# Fitting a minibinder to a mouse HIT domain

The surface this binder covers is a patchwork of strands, helices and loops, where exposed hydrophobic side chains lie among histidines, lysines and arginines. It belongs to the HIT domain of mouse bis(5'-adenosyl)-triphosphatase.

The target sequence is: SFRFGQHLIKPSVVFLKTELSFALVNRKPVVPGHVLVCPLRPVERFRDLHPDEVADLFQVTQRVGTVVEKHFQGTSITFSMQDGPEAGQTVKHVHVHVLPRKAGDFPR

The 94-residue minibinder starts as: EDEVSPDDFFIIVKVLEVDKEERTAKARVETVEKENGKIKEGDILDLDLDDPRVVGIVGSPNREAANYGWNDDLAEYVIVGVDLTVRIRPSDLQ

Predicted structure:
Amino acid sequence: SFRFGQHLIKPSVVFLKTELSFALVNRKPVVPGHVLVCPLRPVERFRDLHPDEVADLFQVTQRVGTVVEKHFQGTSITFSMQDGPEAGQTVKHVHVHVLPRKAGDFPR
Amino acid sequence: EDEVSPDDFFIIVKVLEVDKEERTAKARVETVEKENGKIKEGDILDLDLDDPRVVGIVGSPNREAANYGWNDDLAEYVIVGVDLTVRIRPSDLQ
């Protein structure tokens, strides 16, 4: 299993793994294609990732983002990280939200 | 046991047909992460919704399927028109 903060994530909900990161579908998607990319180590804050973890996290984010942008016919991508409680972090584990975007997809 | 490997890649498929009693789906490959010579856009796959490589609903035509959670039974939520992520192992290609 994979750890995401306090959650135990079954391998059957992880669609990609590297040496240092994994990707899963978000359970409360904001847009179609909304996925999460996380380091394997359950580190709460971005500043505490090791340099190789940072590099791998964003290489995976790029890989995943390219696929979901293509599939959902997006013309842009939001990459978002809420690092710390005042920034809105609710799961205490670094994670990058990947949201394929197109005109008119969010309410203003 | 099935293990997620760094050698795995993924595809996104569109569900065309669902058999709720058999817990299976027929789906069309829409997007392929890694060019591989065996699985390509347009292919039709027969999916066992209990297979751990059928990972999750990444897109949905309605909110009921979008309520799928990490602990939920995937087969209960899959309907025609959802997009599923499917993990592909190198051994699946040979």

Every structure and effect described here comes from computer prediction rather than measurement. Each design mutates the best sequence so far, called the working design, and is compared with it.

## The target helix and nearby strands

The first design changes T to Q at position 31, on the binder's second strand. The threonine rests against target K70 and H71 and hydrogen-bonds to the histidine. Predicted affinity falls. Glutamine touches both residues and reaches target V67, but the hydrogen bond is gone, probably because the longer side chain carries its polar end too far.

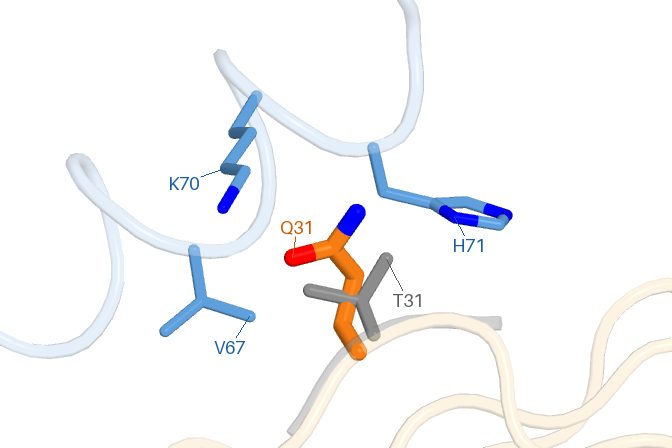
T to Q at position 31, with the old side chain in gray, the new one in orange and target V67, K70 and H71 in blue. Throughout, dashed lines are the polar contacts of just the one model drawn; a bond that most other predictions lack is treated as absent in the text.

On the fourth strand, binder V58 touches target G33 and F72 and shares a backbone hydrogen bond with the glycine. Changing V to W at position 58 is predicted to destabilize the complex. Tryptophan adds contacts with target F15, V25, V35 and V68, yet loses the backbone bond. Its bulk may hold the two main chains apart.

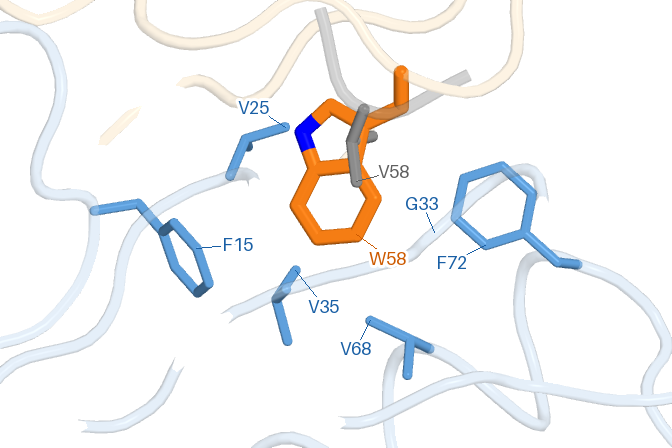
V to W at position 58, with target F15, V25, G33, V35, V68 and F72.

## Around target R27 and H71

Next comes Y to R at position 68, a binder loop residue that only grazes target V13 and R27. Predicted affinity rises slightly, and the mutation joins the working design. Arginine makes the same faint contacts, so they do not explain the gain.

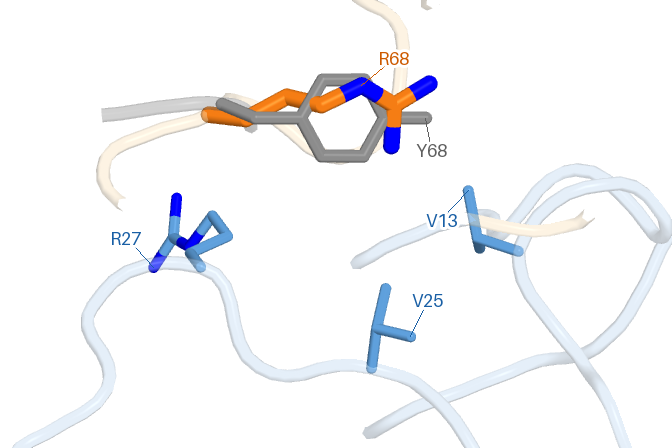
Y to R at position 68, with target V13, V25 and R27.

Binder E30 lies against target H71. Changing E to V at position 30 is predicted to be neutral, and the working design keeps its glutamate. Valine touches the same histidine, suggesting that this contact needs no negative charge.

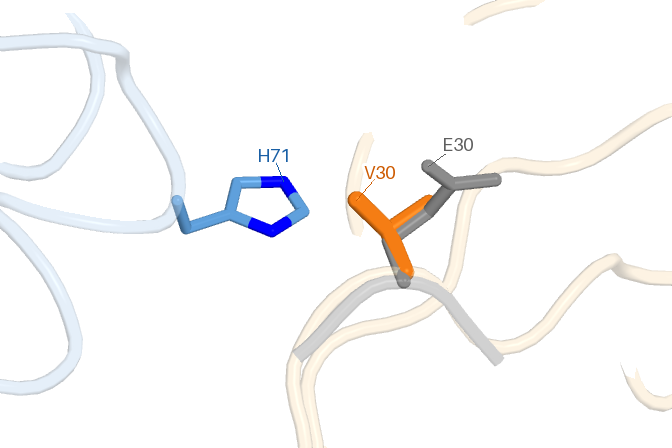
E to V at position 30, beside target H71.

Back in the loop, N to T at position 67 replaces a residue that brushes target R27 and K28. This design scores below the working design. Threonine retains only the light touch on R27. Such marginal contacts explain little, though a side chain branched near the backbone may suit this loop poorly.

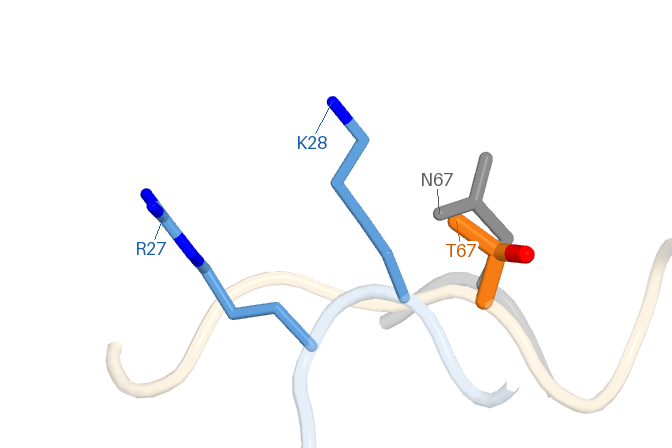
N to T at position 67, with target R27 and K28.

## The target stretch from S12 to L16

Binder R87, on the fifth strand, lightly contacts target V14 and F15. Changing R to I at position 87 is predicted to be very damaging. Isoleucine settles against F15, but binder V4 leaves target F2 and P11, and binder P6 leaves target T18. The cost may lie in this rearrangement of the binder's N-terminal loop.

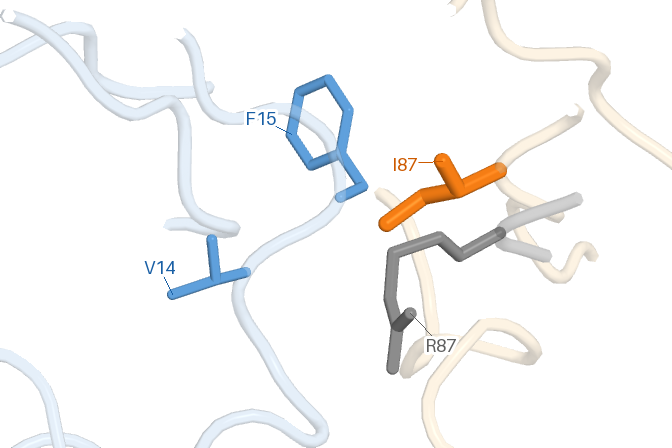
R to I at position 87, with target V14 and F15.

P to L at position 52 alters a loop proline that just reaches target S12. The mutation is predicted to be deleterious. Leucine makes fuller contact with the serine, but a small polar partner offers little hydrophobic reward, and the loop may miss proline's rigidity.

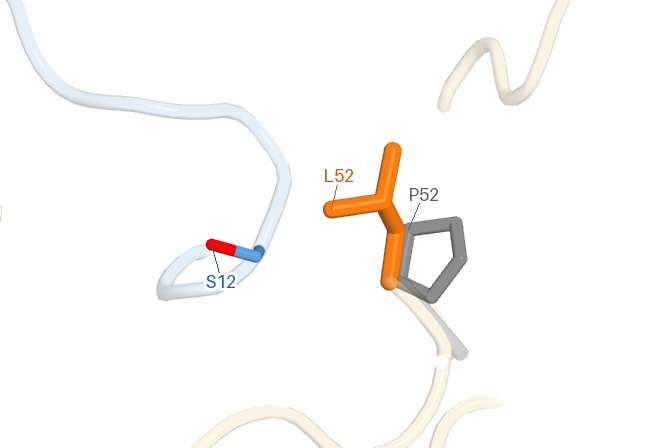
P to L at position 52, beside target S12.

One design combines E to V at position 30, K to Q at position 34 and V to A at position 55. Beforehand, the glutamate touches target H71, the lysine has no consistent partner, and the valine covers target S12, V13, V14 and F15. Together the mutations are predicted to be slightly beneficial, and all three carry forward.

Binder V30 keeps the histidine contact, Q34 skims target R63, and A55 touches only target V13 and F15. Removing a positive charge near the arginine could help, as could easing crowding at position 55, but neither change is tested alone.

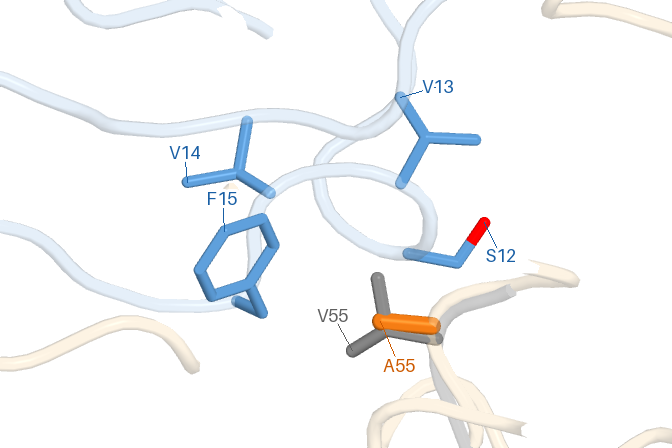
V to A at position 55, with target S12, V13, V14 and F15.

On the binder's first strand, F to N at position 9 removes a ring in glancing contact with target F15 and L16. Predicted affinity falls sharply. The binder can no longer be placed reliably, so there are no new contacts to interpret. One possibility is that the phenylalanine supports the binder's own fold.

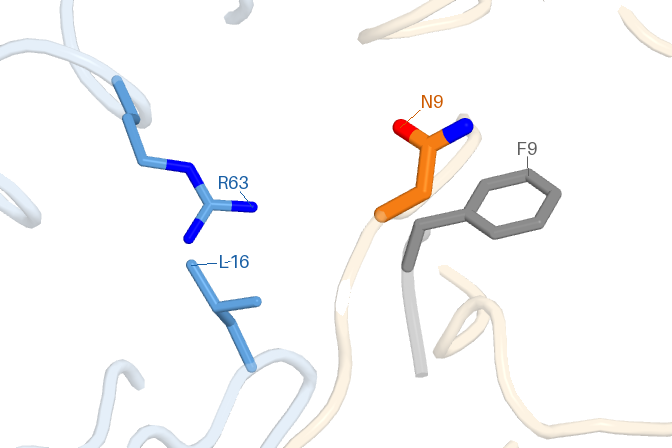
F to N at position 9, with target L16 and R63.

## The binder's loops and the target's N-terminal region

Binder W70 nestles among target F4, H7, I9, V13, L24 and R27, and hydrogen-bonds to the backbone of target V25. Changing W to Y at position 70 is predicted to destabilize the complex greatly. Tyrosine finds no lasting contact, and the binder shifts, losing packing against target H71 and the salt bridge from binder E41 to target K70. Tryptophan's broad double ring and its NH donor probably fit this site in a way tyrosine cannot copy.

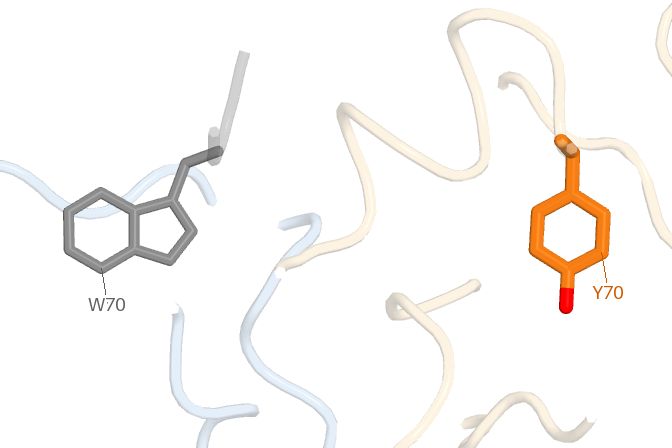
W to Y at position 70, with the old binder laid onto the new pose and no target residue near enough to draw.

Another design brings together P to Y at position 6, N to W at position 67 and G to A at position 69. The proline sits on target T18, the asparagine skirts target R27, K28 and P29, and the glycine just meets R27. The result scores far below the working design. The binder changes position, with Y6 touching target T18 and E19 while W67 and A69 have no steady partners. Proline, asparagine and glycine often shape turns, so altered loop geometry is plausible, though no single mutation can be blamed.

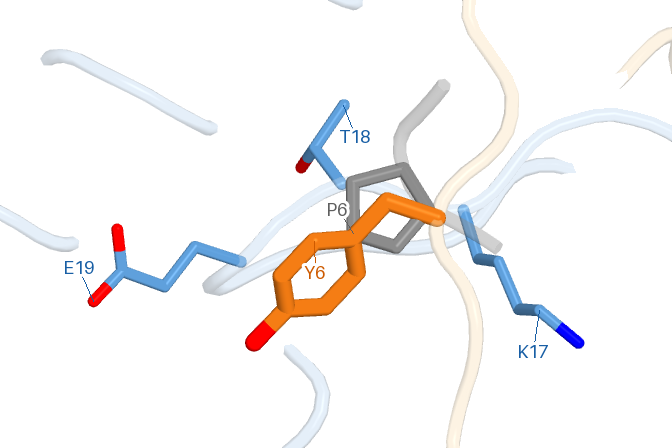
P to Y at position 6, with target K17, T18 and E19.

The next combination is E to W at position 1, V to N at position 58 and R to V at position 87. The glutamate has no stable contact, the valine meets target G33 and F72, and the arginine now lies on target F15. Predicted affinity falls.

In a shifted pose, binder W1 contacts target F2, V14, L16 and K17. Binder N58 keeps the backbone bond to G33 and touches target V25 and P29 but loses F72, while binder V87 only grazes target F15 and L16. Lost packing on the two phenylalanines may outweigh the new contacts, though the effects cannot be separated.

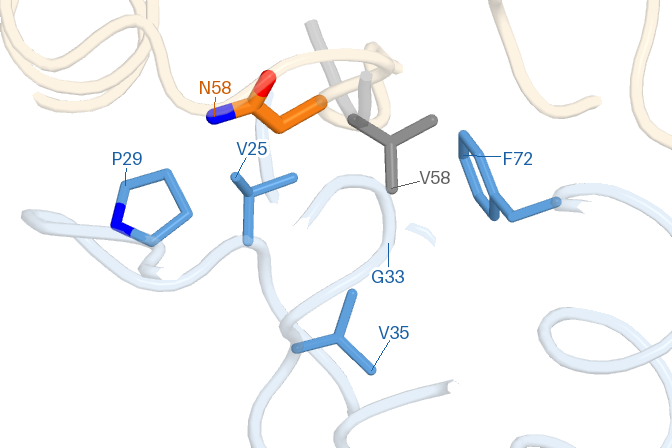
V to N at position 58, with target V25, P29, G33, V35 and F72.

## The patch around target V13, F15 and V25

Binder A55 fits against target V13 and F15. Changing A to Y at position 55 is predicted to be strongly deleterious. Tyrosine keeps F15 but trades V13 for target P11 and S12. Since both valine and alanine are accommodated, the site probably lacks room for a ring.

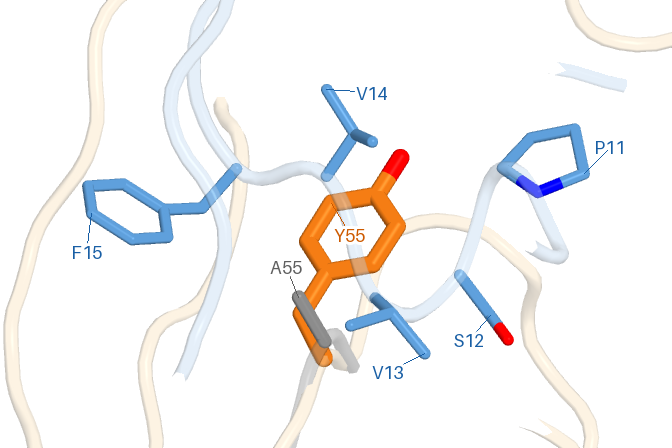
A to Y at position 55, with target P11, S12, V13, V14 and F15.

R to Y at position 68 restores the starting residue in place of an arginine that lightly touches target R27. The reversal is predicted to be tolerated, with no clear change, so arginine stays. Tyrosine leans on target V13. Arginine's earlier advantage appears marginal or dependent on the surrounding sequence.

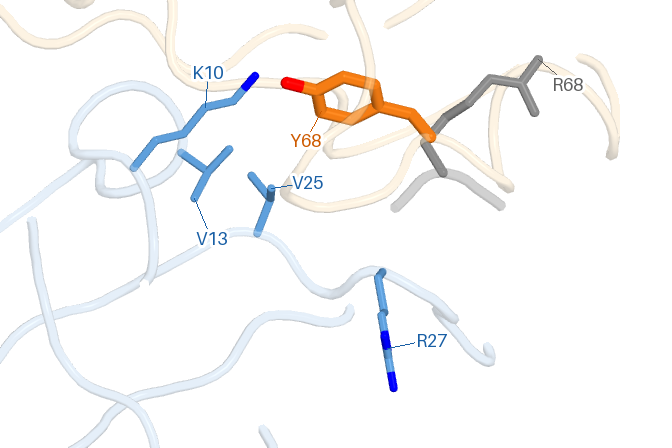
R to Y at position 68, with target K10, V13, V25 and R27.

On the fifth strand, binder T85 contacts target F15. Changing T to I at position 85 is predicted to stabilize the complex, and it enters the working design. Isoleucine stays on F15, while binder V58 gains target V25 and binder I12 loses target V67. Isoleucine keeps the branched shape that strands favor, and its nonpolar surface likely suits the aromatic ring better than a hydroxyl does.

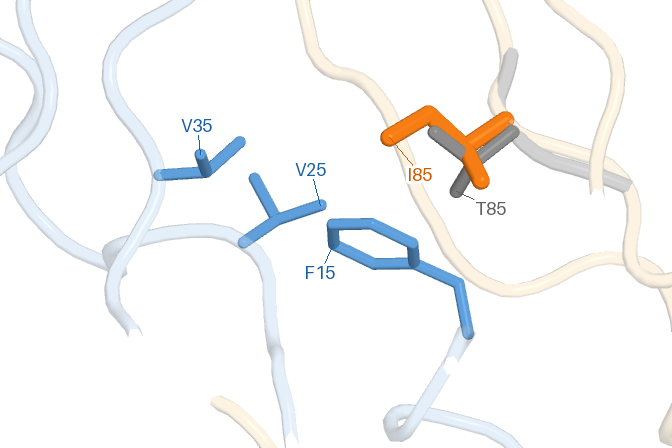
T to I at position 85, with target F15, V25 and V35.

A further design changes I to Y at position 57, V to I at position 58 and R to D at position 63. Binder I57 brushes target V25, binder V58 touches target V25, G33 and F72, and binder R63 has no regular partner. The set is predicted to be damaging. Y57 still only brushes V25, and D63 faintly contacts target P29. I58 keeps the backbone bond but stops packing against G33, and binder A55 loses target F15. Added bulk on the fourth strand may disturb the fit, although the charge reversal could also contribute.

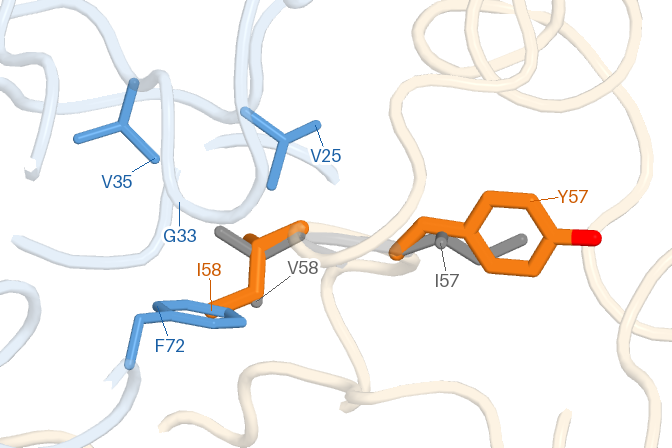
V to I at position 58 and I to Y at position 57, with target V25, G33, V35 and F72.

## The whole interface

The best design carries E to V at position 30, K to Q at position 34, V to A at position 55, Y to R at position 68 and T to I at position 85. Its predicted affinity is far above that of the start, and its interface is modelled with confidence.

Its sequence is: EDEVSPDDFFIIVKVLEVDKEERTAKARVVTVEQENGKIKEGDILDLDLDDPRVAGIVGSPNREAANRGWNDDLAEYVIVGVDLIVRIRPSDLQ

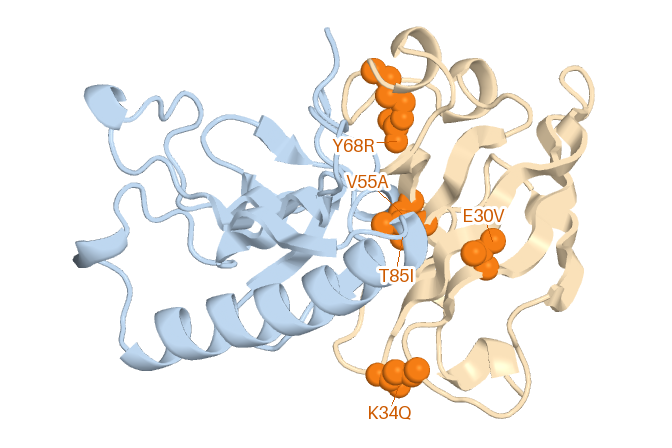
The final complex, with the target in pale blue, the binder in pale orange and side chains that differ from the start as orange spheres.

The predictions favor a binder that surrounds target F15 with well-fitted nonpolar side chains, here phenylalanine at position 10, a small residue at 55 and isoleucine at 85. They favor tryptophan at 70 to anchor the loop, and a compact valine at 58 that allows the backbone bond to target G33. Along the target helix, they prefer threonine at 31, hydrogen-bonded to target H71. Binder D83 also bonds to that histidine, and binder E33 and E41 form salt bridges with target R63 and K70, though these three acidic positions are untested.

The predictions argue against large rings at binder positions 55 and 58, even where these reach new target residues. They also favor keeping binder F9, P52, N67 and R87, where light contact with the target does not make a residue safe to replace.